Scientist: The target is a lipocalin/cytosolic fatty-acid binding domain-containing protein from Bruchini. Its sequence is: MLPILYALLCTLFAASIKADQCAVIEPRYWIFEGVIIAAQKTWYTQQQYGAATIISTKCYSIGFYLQDYSLIHNEFDAPYRYYDERNKMQAINIRSYIIGNKAKYYIVVNNKELVLTLIAANWHWLAFYGCQEGKGAVIIMTSQKTRNERLIAEATEAARKVVRLPLHSKDMHCDSTDL
The binder is a 94-residue minibinder. The starting design is: MLSDKDYEIEEAEFEFEKDGKVFKASKEIKIPKKKEGKKQLNKSLALLGIYFADALKQAGYKLNDKDADKFLKKIKKLVKKILKKYEKLVKKNQ

Here is the predicted structure of the unmutated complex.
């Protein structure tokens, strides 16, 4: 009896440790739903759940502007602003490839493959699930630099309904950046 | 900086059918005659896709994944036609 209980507990604990591995996520937004919400704005990271480095360890921003969207080629050439490993701000356009008909994006940053999936959104915040090098993270972005704990809490709860949140949590502060 | 003479006006027509119900709509689009207009054209084509997607929603259509694929194919076909016309206009006005 007791050995079986310990085996079950070990199995549950092992499953919890796998929370950082990339989940298989059914996309919830088709491409035009994502575009309508996100377009003609710059979005700033406010919170991450997951220890993996997705693009940067610090606050970063992604612009989403329709003039950089090629519908025919399923491509989006987005302006990224982020701090590199030497804490130098980089401003670069990064080509994103749209996967199928969903708000799901394939990106190569610093020779590392990244898949971003929009998992929840409204006019004020976006929640992405990022998968980079087999490690998953949830990324909360807002359309303003100023950190708003209510918006982050709303986005986090919306994301929790779609994916299991990794235990590691990083607060990001964009307020005083040049992003 | 482009002026009105640097554009050709085109009526983009779109048709979509589901469950025997036919949706038809059109939208005016400006097609530039110069290479400098390409970014504006890209924006206009994205807005065209958004316009027809919203118009389908307002008409009461519910799109499953198969319908979304069909919609995207039809929009891409329309966009490809407009891009070909743009390429001709740019060559003609060199």
């Amino acid at each position: 009896m007791l050995p079986i209980l310990y085996a079950l507990l070990c199995t549950l604990f092992a499953a919890s440790i796998k929370a950082d591995q990339c989940a298989v996520i059914e996309p919830r937004y088709w491409i035009f739903e994502g575009v309508i919400i996100a377009a003609q704005k710059t979005w700033y990271t406010q919170q991450q759940y997951g220890a993996a480095t997705i693009i940067s360890t610090k606050c970063y921003s992604i612009g989403f502007y329709l003039q950089d969207y090629s519908l025919i080629h399923n491509e989006f050439d987005a302006p990224y602003r982020y701090y590199d490993e030497r804490n130098k701000m980089q401003a670069i356009n990064i080509r994103s490839y749209i996967i199928g008909n969903k708000a799901k994006y394939y990106i190569v940053v610093n020779n590392k493959e990244l898949v971003l999936t929009l998992i929840a959104a409204n006019w004020h915040w976006l929640a992405f699930y990022g998968c980079q090098e087999g490690k998953g993270a949830v990324i909360i972005m807002t359309s303003q630099k100023t950190r708003n704990e209510r918006l982050i809490a709303e986005a986090t709860e919306a994301a929790r309904k779609v994916v299991r949140l990794p235990l590691h949590s990083k607060d990001m502060h964009c307020d005083s950046t040049d992003l | 900086m482009l002026s009105d003479k640097d554009y050709e006006i085109e009526e983009a027509e779109f048709e979509f059918e589901k469950d025997g119900k036919v949706f038809k709509a059109s939208k005016e689009i400006k097609i530039p005659k110069k290479k400098e207009g390409k970014k504006q054209l890209n924006k206009s084509l994205a807005l065209l896709g958004i316009y027809f997607a919203d118009a389908l929603k307002q008409a009461g259509y519910k799109l499953n994944d198969k319908d979304a694929d069909k919609f995207l194919k039809k929009i891409k076909k329309l966009v490809k036609k407009i891009l070909k016309k743009y390429e001709k206009l740019v060559k003609k006005n060199q």

Colleague: Every structure and every outcome we discuss comes from computation, not from a measurement at the bench.

Scientist: The first design carries K43L and D69E. In helix 1 of the binder, K43 lies against the target's L66 and Q67; in helix 2, D69 hydrogen-bonds to the target's N101. Is the pair expected to be affinity-enhancing or affinity-reducing?

Colleague: Expected to be reducing, by a wide margin, so the starting design remains the best design so far. The model finds no placement it trusts for this variant, so there are no new contacts to read. Perhaps leucine suits the spot beside polar Q67 poorly, but the two mutations can't be separated.

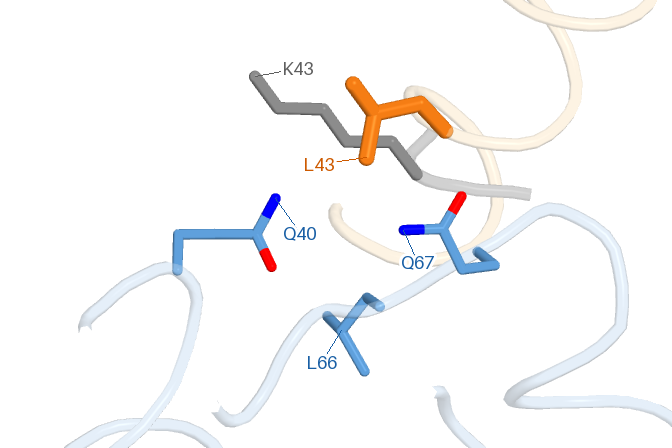
K43L in close-up, with the old side chain in gray, the new one in orange and the target's Q40, L66 and Q67 in blue. Only one of the repeated predictions is pictured each time, with dashes for its possible hydrogen bonds; a bond that most other predictions lack is treated as absent in the text.

Scientist: Next, K43E, A46I and K76L on the same starting design. A46, in helix 1, touches the target's L66 and Y69. K76, in helix 2, lies along L71 and I72 and hydrogen-bonds to N74. What do these mutations do to affinity for the target?

Colleague: They are predicted to reduce it greatly, and the starting design stays in front. Again the binder has no reliable predicted position. One likely contributor is K76L, since leucine's side chain cannot hydrogen-bond to N74, though any of the three could be at fault.

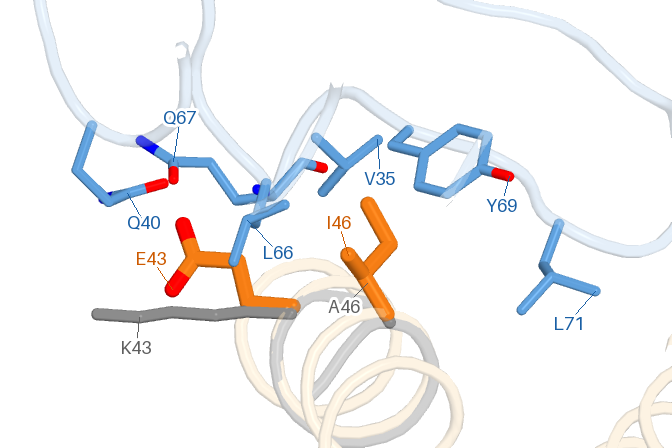
A46I and K43E, with the variant laid onto the earlier design's pose, near the target's V35, L66, Q67, Y69 and L71.

Scientist: Now E17K with L72M. E17 sits on the binder's strand with no steady contact to the target, while L72, in helix 2, packs against the target's F32 and N101. What's the effect on binding?

Colleague: Positive, by prediction. Both mutations are carried forward in a new best design so far. M72 keeps F32 and N101 and adds the target's I31, while K76 loses its contact with L71. Methionine's longer, flexible chain may explain the extra reach. K17 still touches nothing on the target, so its contribution is unclear.

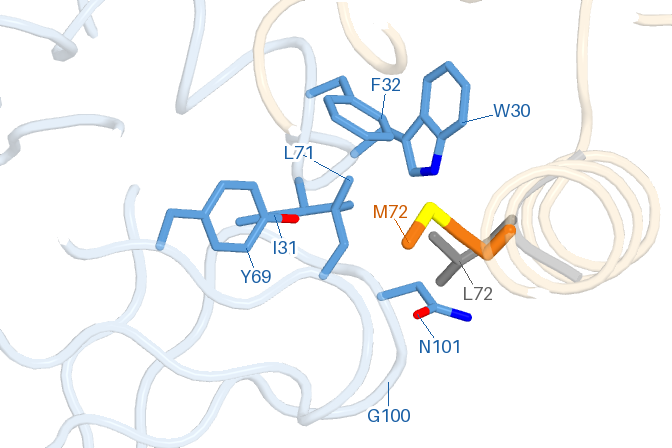
L72M in close-up, near the target's I31, F32 and N101.

Scientist: On that design, take G49F, I50W and D69T. G49 barely meets the target's F32, I50 is buried among F32, V35, I36 and L66, and D69 still bonds to N101. Enhancing or reducing?

Colleague: Expected to be strongly reducing, so none of the three is kept. The predicted complex loses its definition, and no replacement contacts can be described. Two much larger side chains on neighbouring positions of helix 1 may simply not fit, but D69T changes at the same time.

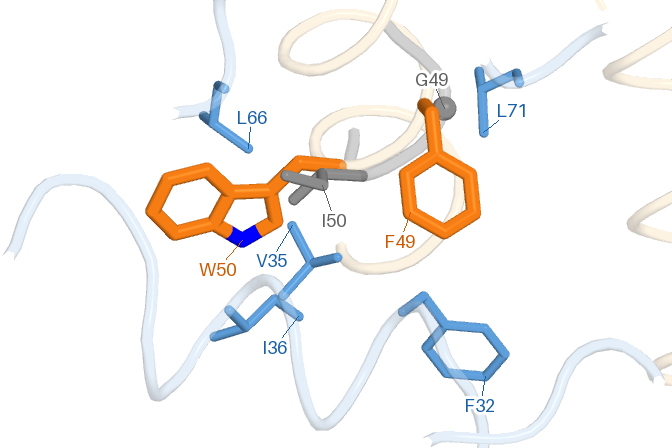
I50W and G49F in close-up, near the target's F32, V35, I36 and L66.

Scientist: A gentler pair in helix 1: L47M and I50L. L47 packs on the target's L66, and I50 has the contacts you just heard. What does this do to affinity?

Colleague: It is predicted to reduce it, plainly but less drastically than the earlier failures. The best design so far is unchanged. M47 still meets L66, and L50 still meets F32, V35, I36 and L66, so the contacts don't explain the drop.

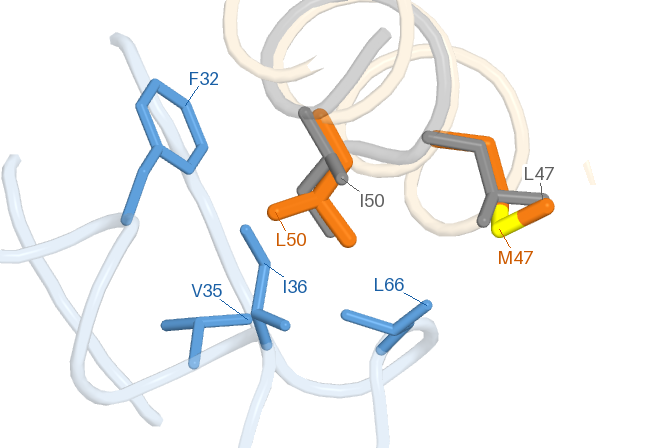
I50L and L47M in close-up, near the target's F32, V35, I36 and L66.

Scientist: Back to positions 43 and 46, this time with K43Q and A46M. K43 touches the target's L66 and Q67, and A46 touches L66 and Y69. The effect on binding?

Colleague: Positive, the model says, and both mutations join the best design so far. Q43 holds the same neighbours as the lysine did. M46 keeps L66 and Y69 and also reaches F32, V35 and L71. A long nonpolar side chain probably suits that greasy patch better than small alanine, though the gain belongs to the pair.

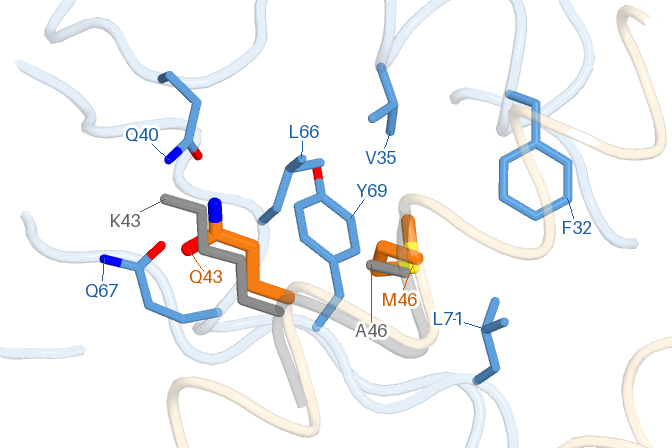
A46M and K43Q in close-up, near the target's F32, V35, L66, Q67, Y69 and L71.

Scientist: D65E and K76H, both in helix 2. D65 forms a salt bridge with the target's K102, and K76 now hydrogen-bonds to both N74 and N101. Is this expected to enhance or reduce affinity?

Colleague: Expected to reduce it severely, so D65 and K76 stay. The variant has no dependable pose. Glutamate keeps the negative charge, whereas histidine lacks lysine's long, flexible chain, which may be the costlier loss. The predictions don't isolate either one.

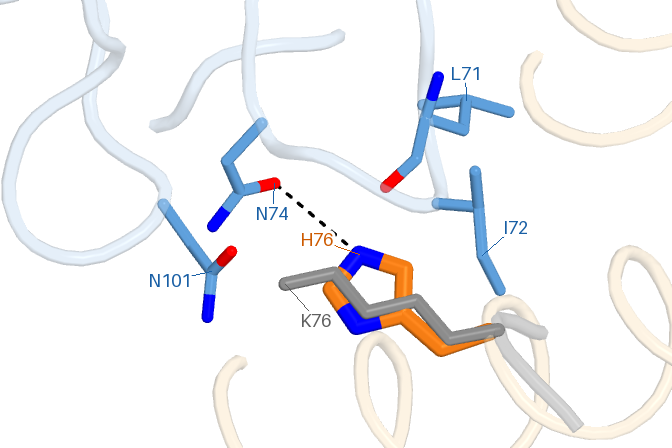
K76H in close-up, near the target's L71, I72, N74 and N101.

Scientist: What do M46L and L83V do to affinity? M46 spans the target's F32, V35, L66, Y69 and L71, and L83, late in helix 2, rests on I72.

Colleague: Predicted to lower it a great deal, leaving the best design so far as it was. L46 retains every one of methionine's contacts, while V83 only grazes I72. Elsewhere, D69 loses its hydrogen bond to N101 and M72 loses I31. The missing hydrogen bond may matter, but the cause isn't settled.

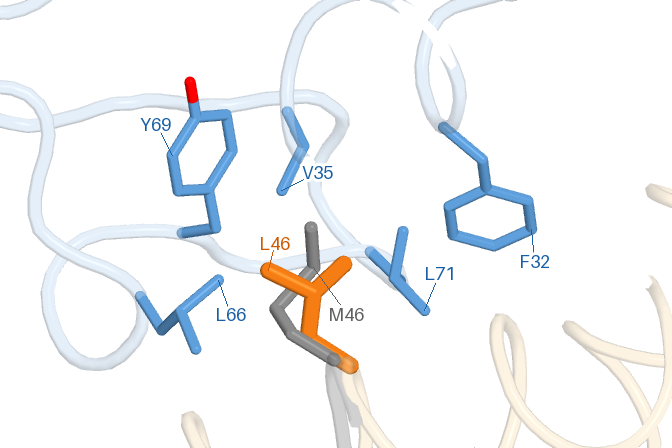
M46L in close-up, near the target's F32, V35, L66, Y69 and L71.

Scientist: Then Q43I, F71I and L83Y. Q43 lies on the target's L66 and Q67, F71 in helix 2 packs against W30 and F32, and L83 touches I72. In a word?

Colleague: Negative, and heavily so in the predictions; nothing is carried forward. I43 and Y83 keep their partners, but I71 has no steady contact with the target. K39 also loses its salt bridge with the target's D68 and its contact with Q67, and M72 loses I31, while V79 gains L71. Isoleucine has no aromatic ring to offer W30 and F32, a plausible part of the problem.

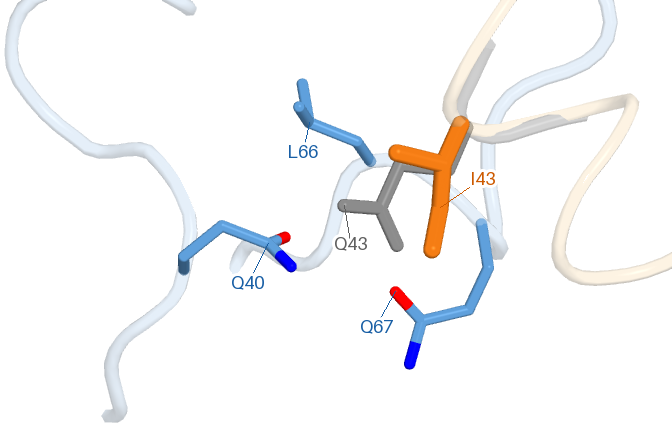
Q43I in close-up, near the target's Q40, L66 and Q67.

Scientist: M46I with I50A. M46 has the broad contacts described before, and I50 currently packs on the target's F32, I36 and L66. Enhancing or reducing?

Colleague: Expected to be reducing, and strongly; M46 and I50 remain. I46 gives up F32, and A50 gives up L66. M72 also loses W30 and I31, and K76 loses its bond to N101. The likely reason is that less nonpolar bulk leaves the patch less well covered.

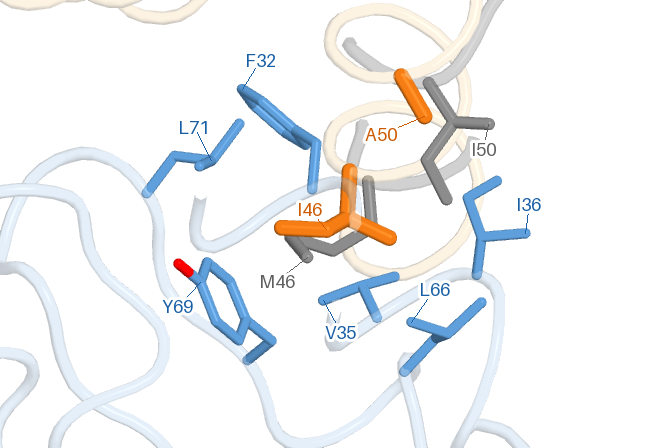
M46I and I50A in close-up, near the target's F32, V35, I36, L66, Y69 and L71.

Scientist: What about F71I together with K76A? F71 packs on the target's W30 and F32, and K76 hydrogen-bonds to N74 and N101. What happens to affinity?

Colleague: A large predicted loss, so both original residues stay. No pose is convincing enough to show new contacts. Alanine's side chain can't hydrogen-bond at all, which may hurt, but F71I has also removed an aromatic ring.

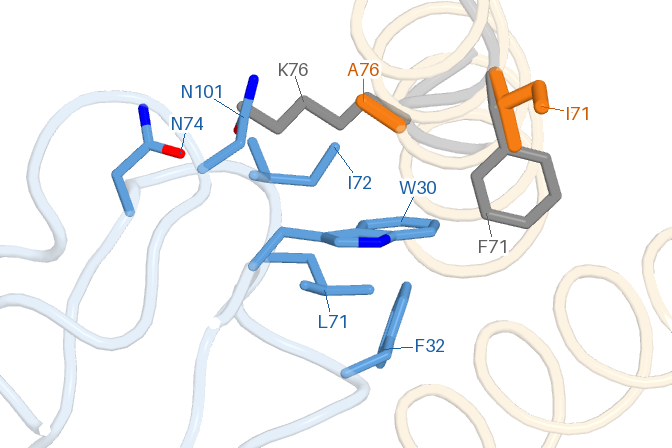
K76A and F71I, with the variant laid onto the earlier design's pose, near the target's W30, F32, N74 and N101.

Scientist: A68L and K76Y, then. A68, in helix 2, sits on the target's W30, and K76 still bonds to N74 and N101. The effect?

Colleague: Negative, and markedly so by prediction. The best design so far holds. The binder's placement is again uncertain. Leucine may be too bulky where alanine meets W30, though K76Y could equally be to blame.

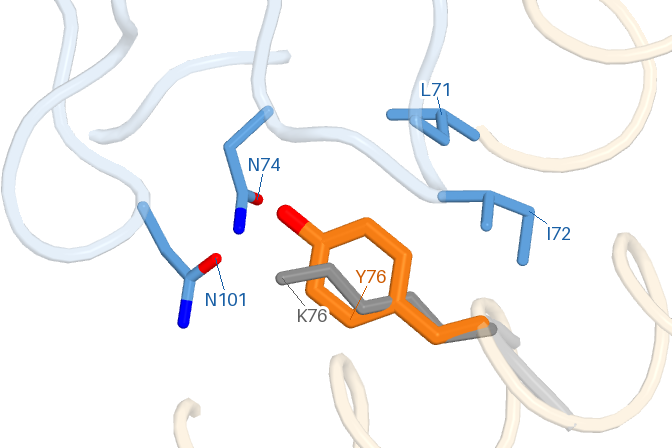
K76Y, with the variant laid onto the earlier design's pose, near the target's L71, I72, N74 and N101.

Scientist: The same A68L, now paired with Q43E. Q43 touches the target's L66 and Q67, and A68 touches W30. Is that expected to enhance or reduce affinity?

Colleague: Expected to reduce it sharply, so neither is kept. The model can't settle how this variant docks. Glutamate puts a negative charge where neutral glutamine sat, possibly a poor match, but A68L is a suspect too.

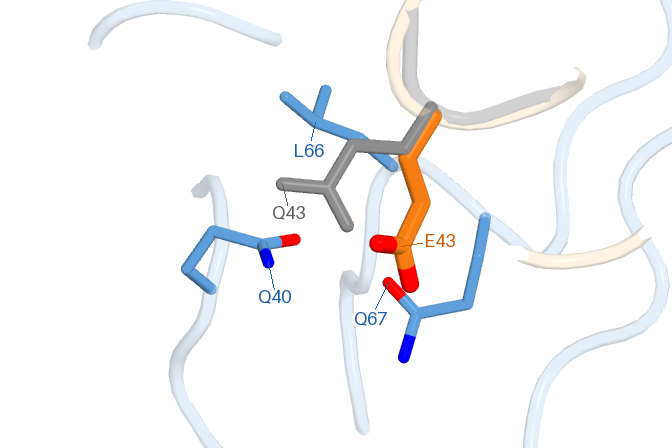
Q43E, with the variant laid onto the earlier design's pose, near the target's Q40, L66 and Q67.

Scientist: L47V, D54F and K80R. L47 packs on the target's L66, D54 in helix 1 has no steady contact, and K80 in helix 2 rests on I72. What do they do to affinity?

Colleague: Predicted to raise it, and all three enter the best design so far. F54 now packs on the target's E33 and I36, R80 stays on I72, and V47 only brushes L66. There are losses as well: M72 leaves I31, K76 keeps N74 but not N101, and L83 slips off I72. Phenylalanine's new nonpolar contact with I36 probably helps, though the mutations were not tested apart.

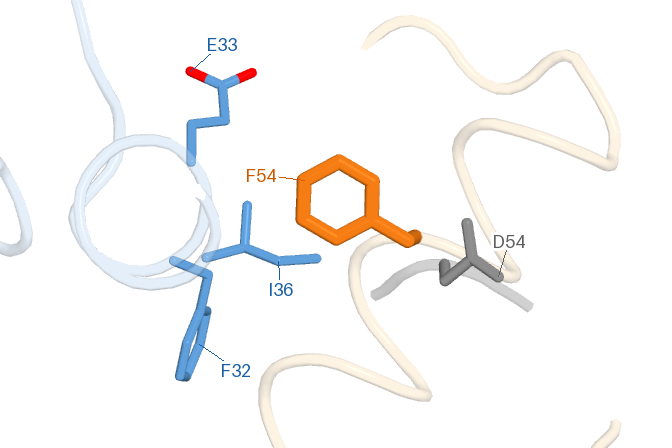
D54F in close-up, near the target's F32, E33 and I36.

Scientist: On top of that, A53M, K76E and L83I. A53 packs on the target's W30 and F32, K76 bonds to N74, and L83 barely meets I72. In a word?

Colleague: Negative, with a large predicted drop, so these are dropped. M53 keeps W30 and F32, and I83 regains I72, yet E76 merely skims I72 and F54 loses E33. Reversing the charge at 76 and losing the bond to N74 is the likeliest harm, though not a proven one.

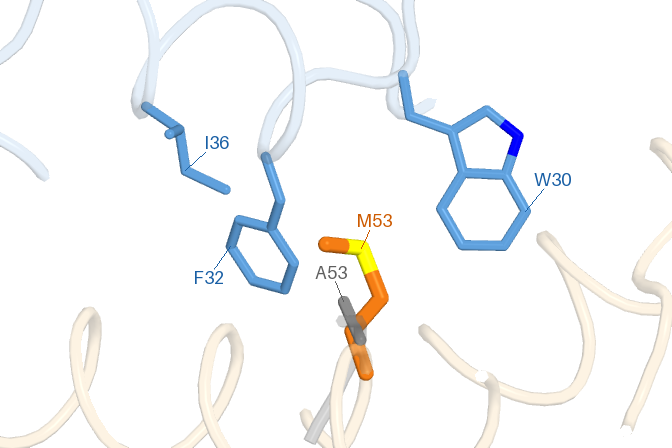
A53M in close-up, near the target's W30, F32 and I36.

Scientist: And M46Q, K57Q and A68R? M46 covers the target's F32, V35, L66, Y69 and L71, K57 in helix 1 barely touches E33, and A68 packs on W30. Enhancing or reducing?

Colleague: Expected to be strongly reducing, so the best design so far stands. The binder shifts to a different pose. There, Q46 packs on I31 and N101 and its side chain hydrogen-bonds to the backbone of I31 and F32, Q57 packs on Q40, and R68 packs on W123. Polar glutamine is probably a poor stand-in for methionine on the original greasy patch, but the combination hides each mutation's share.

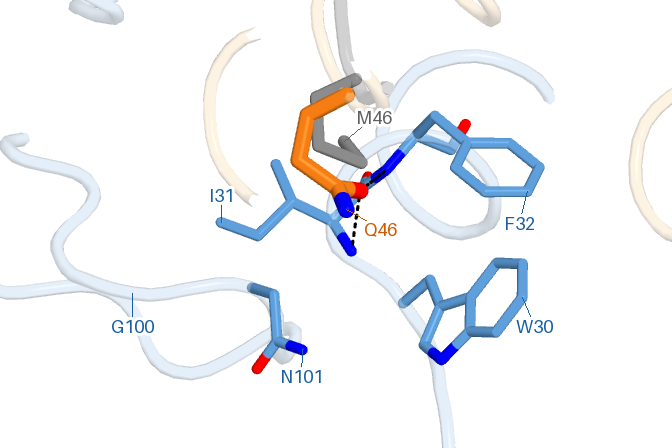
M46Q, with the old binder laid onto the new pose, near the target's W30, I31, F32 and N101.

Scientist: So which design comes out on top?

Colleague: The one carrying E17K, K43Q, A46M, L47V, D54F, L72M and K80R. It is predicted to be far better than the starting design, with a confident modelled interface. Its sequence is: MLSDKDYEIEEAEFEFKKDGKVFKASKEIKIPKKKEGKKQLNQSLMVLGIYFAFALKQAGYKLNDKDADKFMKKIKKLVRKILKKYEKLVKKNQ

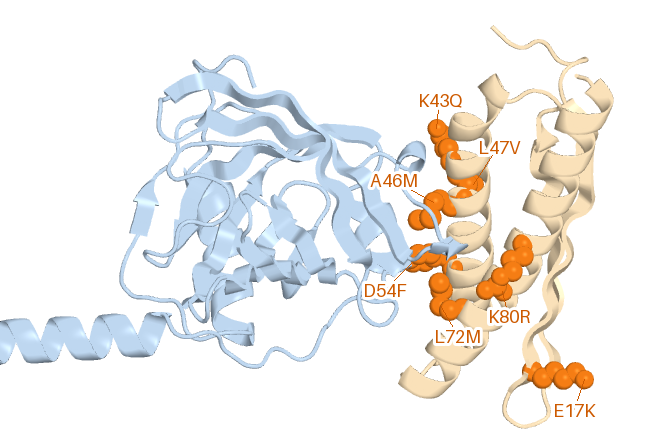
The whole final complex, with the target in pale blue, the binder in pale orange and the side chains that differ from the start as orange spheres.

Scientist: What does this target want from a binder?

Colleague: The predictions favor a nonpolar face on helix 1. Methionine at 46 covers F32, V35, L66, Y69 and L71; leucine, isoleucine and glutamine there all appear in weaker designs. Isoleucine at 50 is best left alone, since tryptophan, leucine and alanine all came with losses. Phenylalanine at 54 adds contact with E33 and I36. At 43, glutamine is the favored choice over leucine, isoleucine or glutamate.

On helix 2, keep F71 against W30 and F32, small A68 beside W30, and methionine at 72. Keep K76 for N74: every substitute tried there accompanied a large predicted loss. D69 for N101 and D65 for K102 also look worth preserving, as does K39 on helix 1, which pairs with D68.

Avoid bulk at 68, a negative charge at 43 or 76, and trimming the nonpolar residues at 46 and 50. Most of these mutations were made in company, so treat each lesson as a lead to test singly, not a settled rule.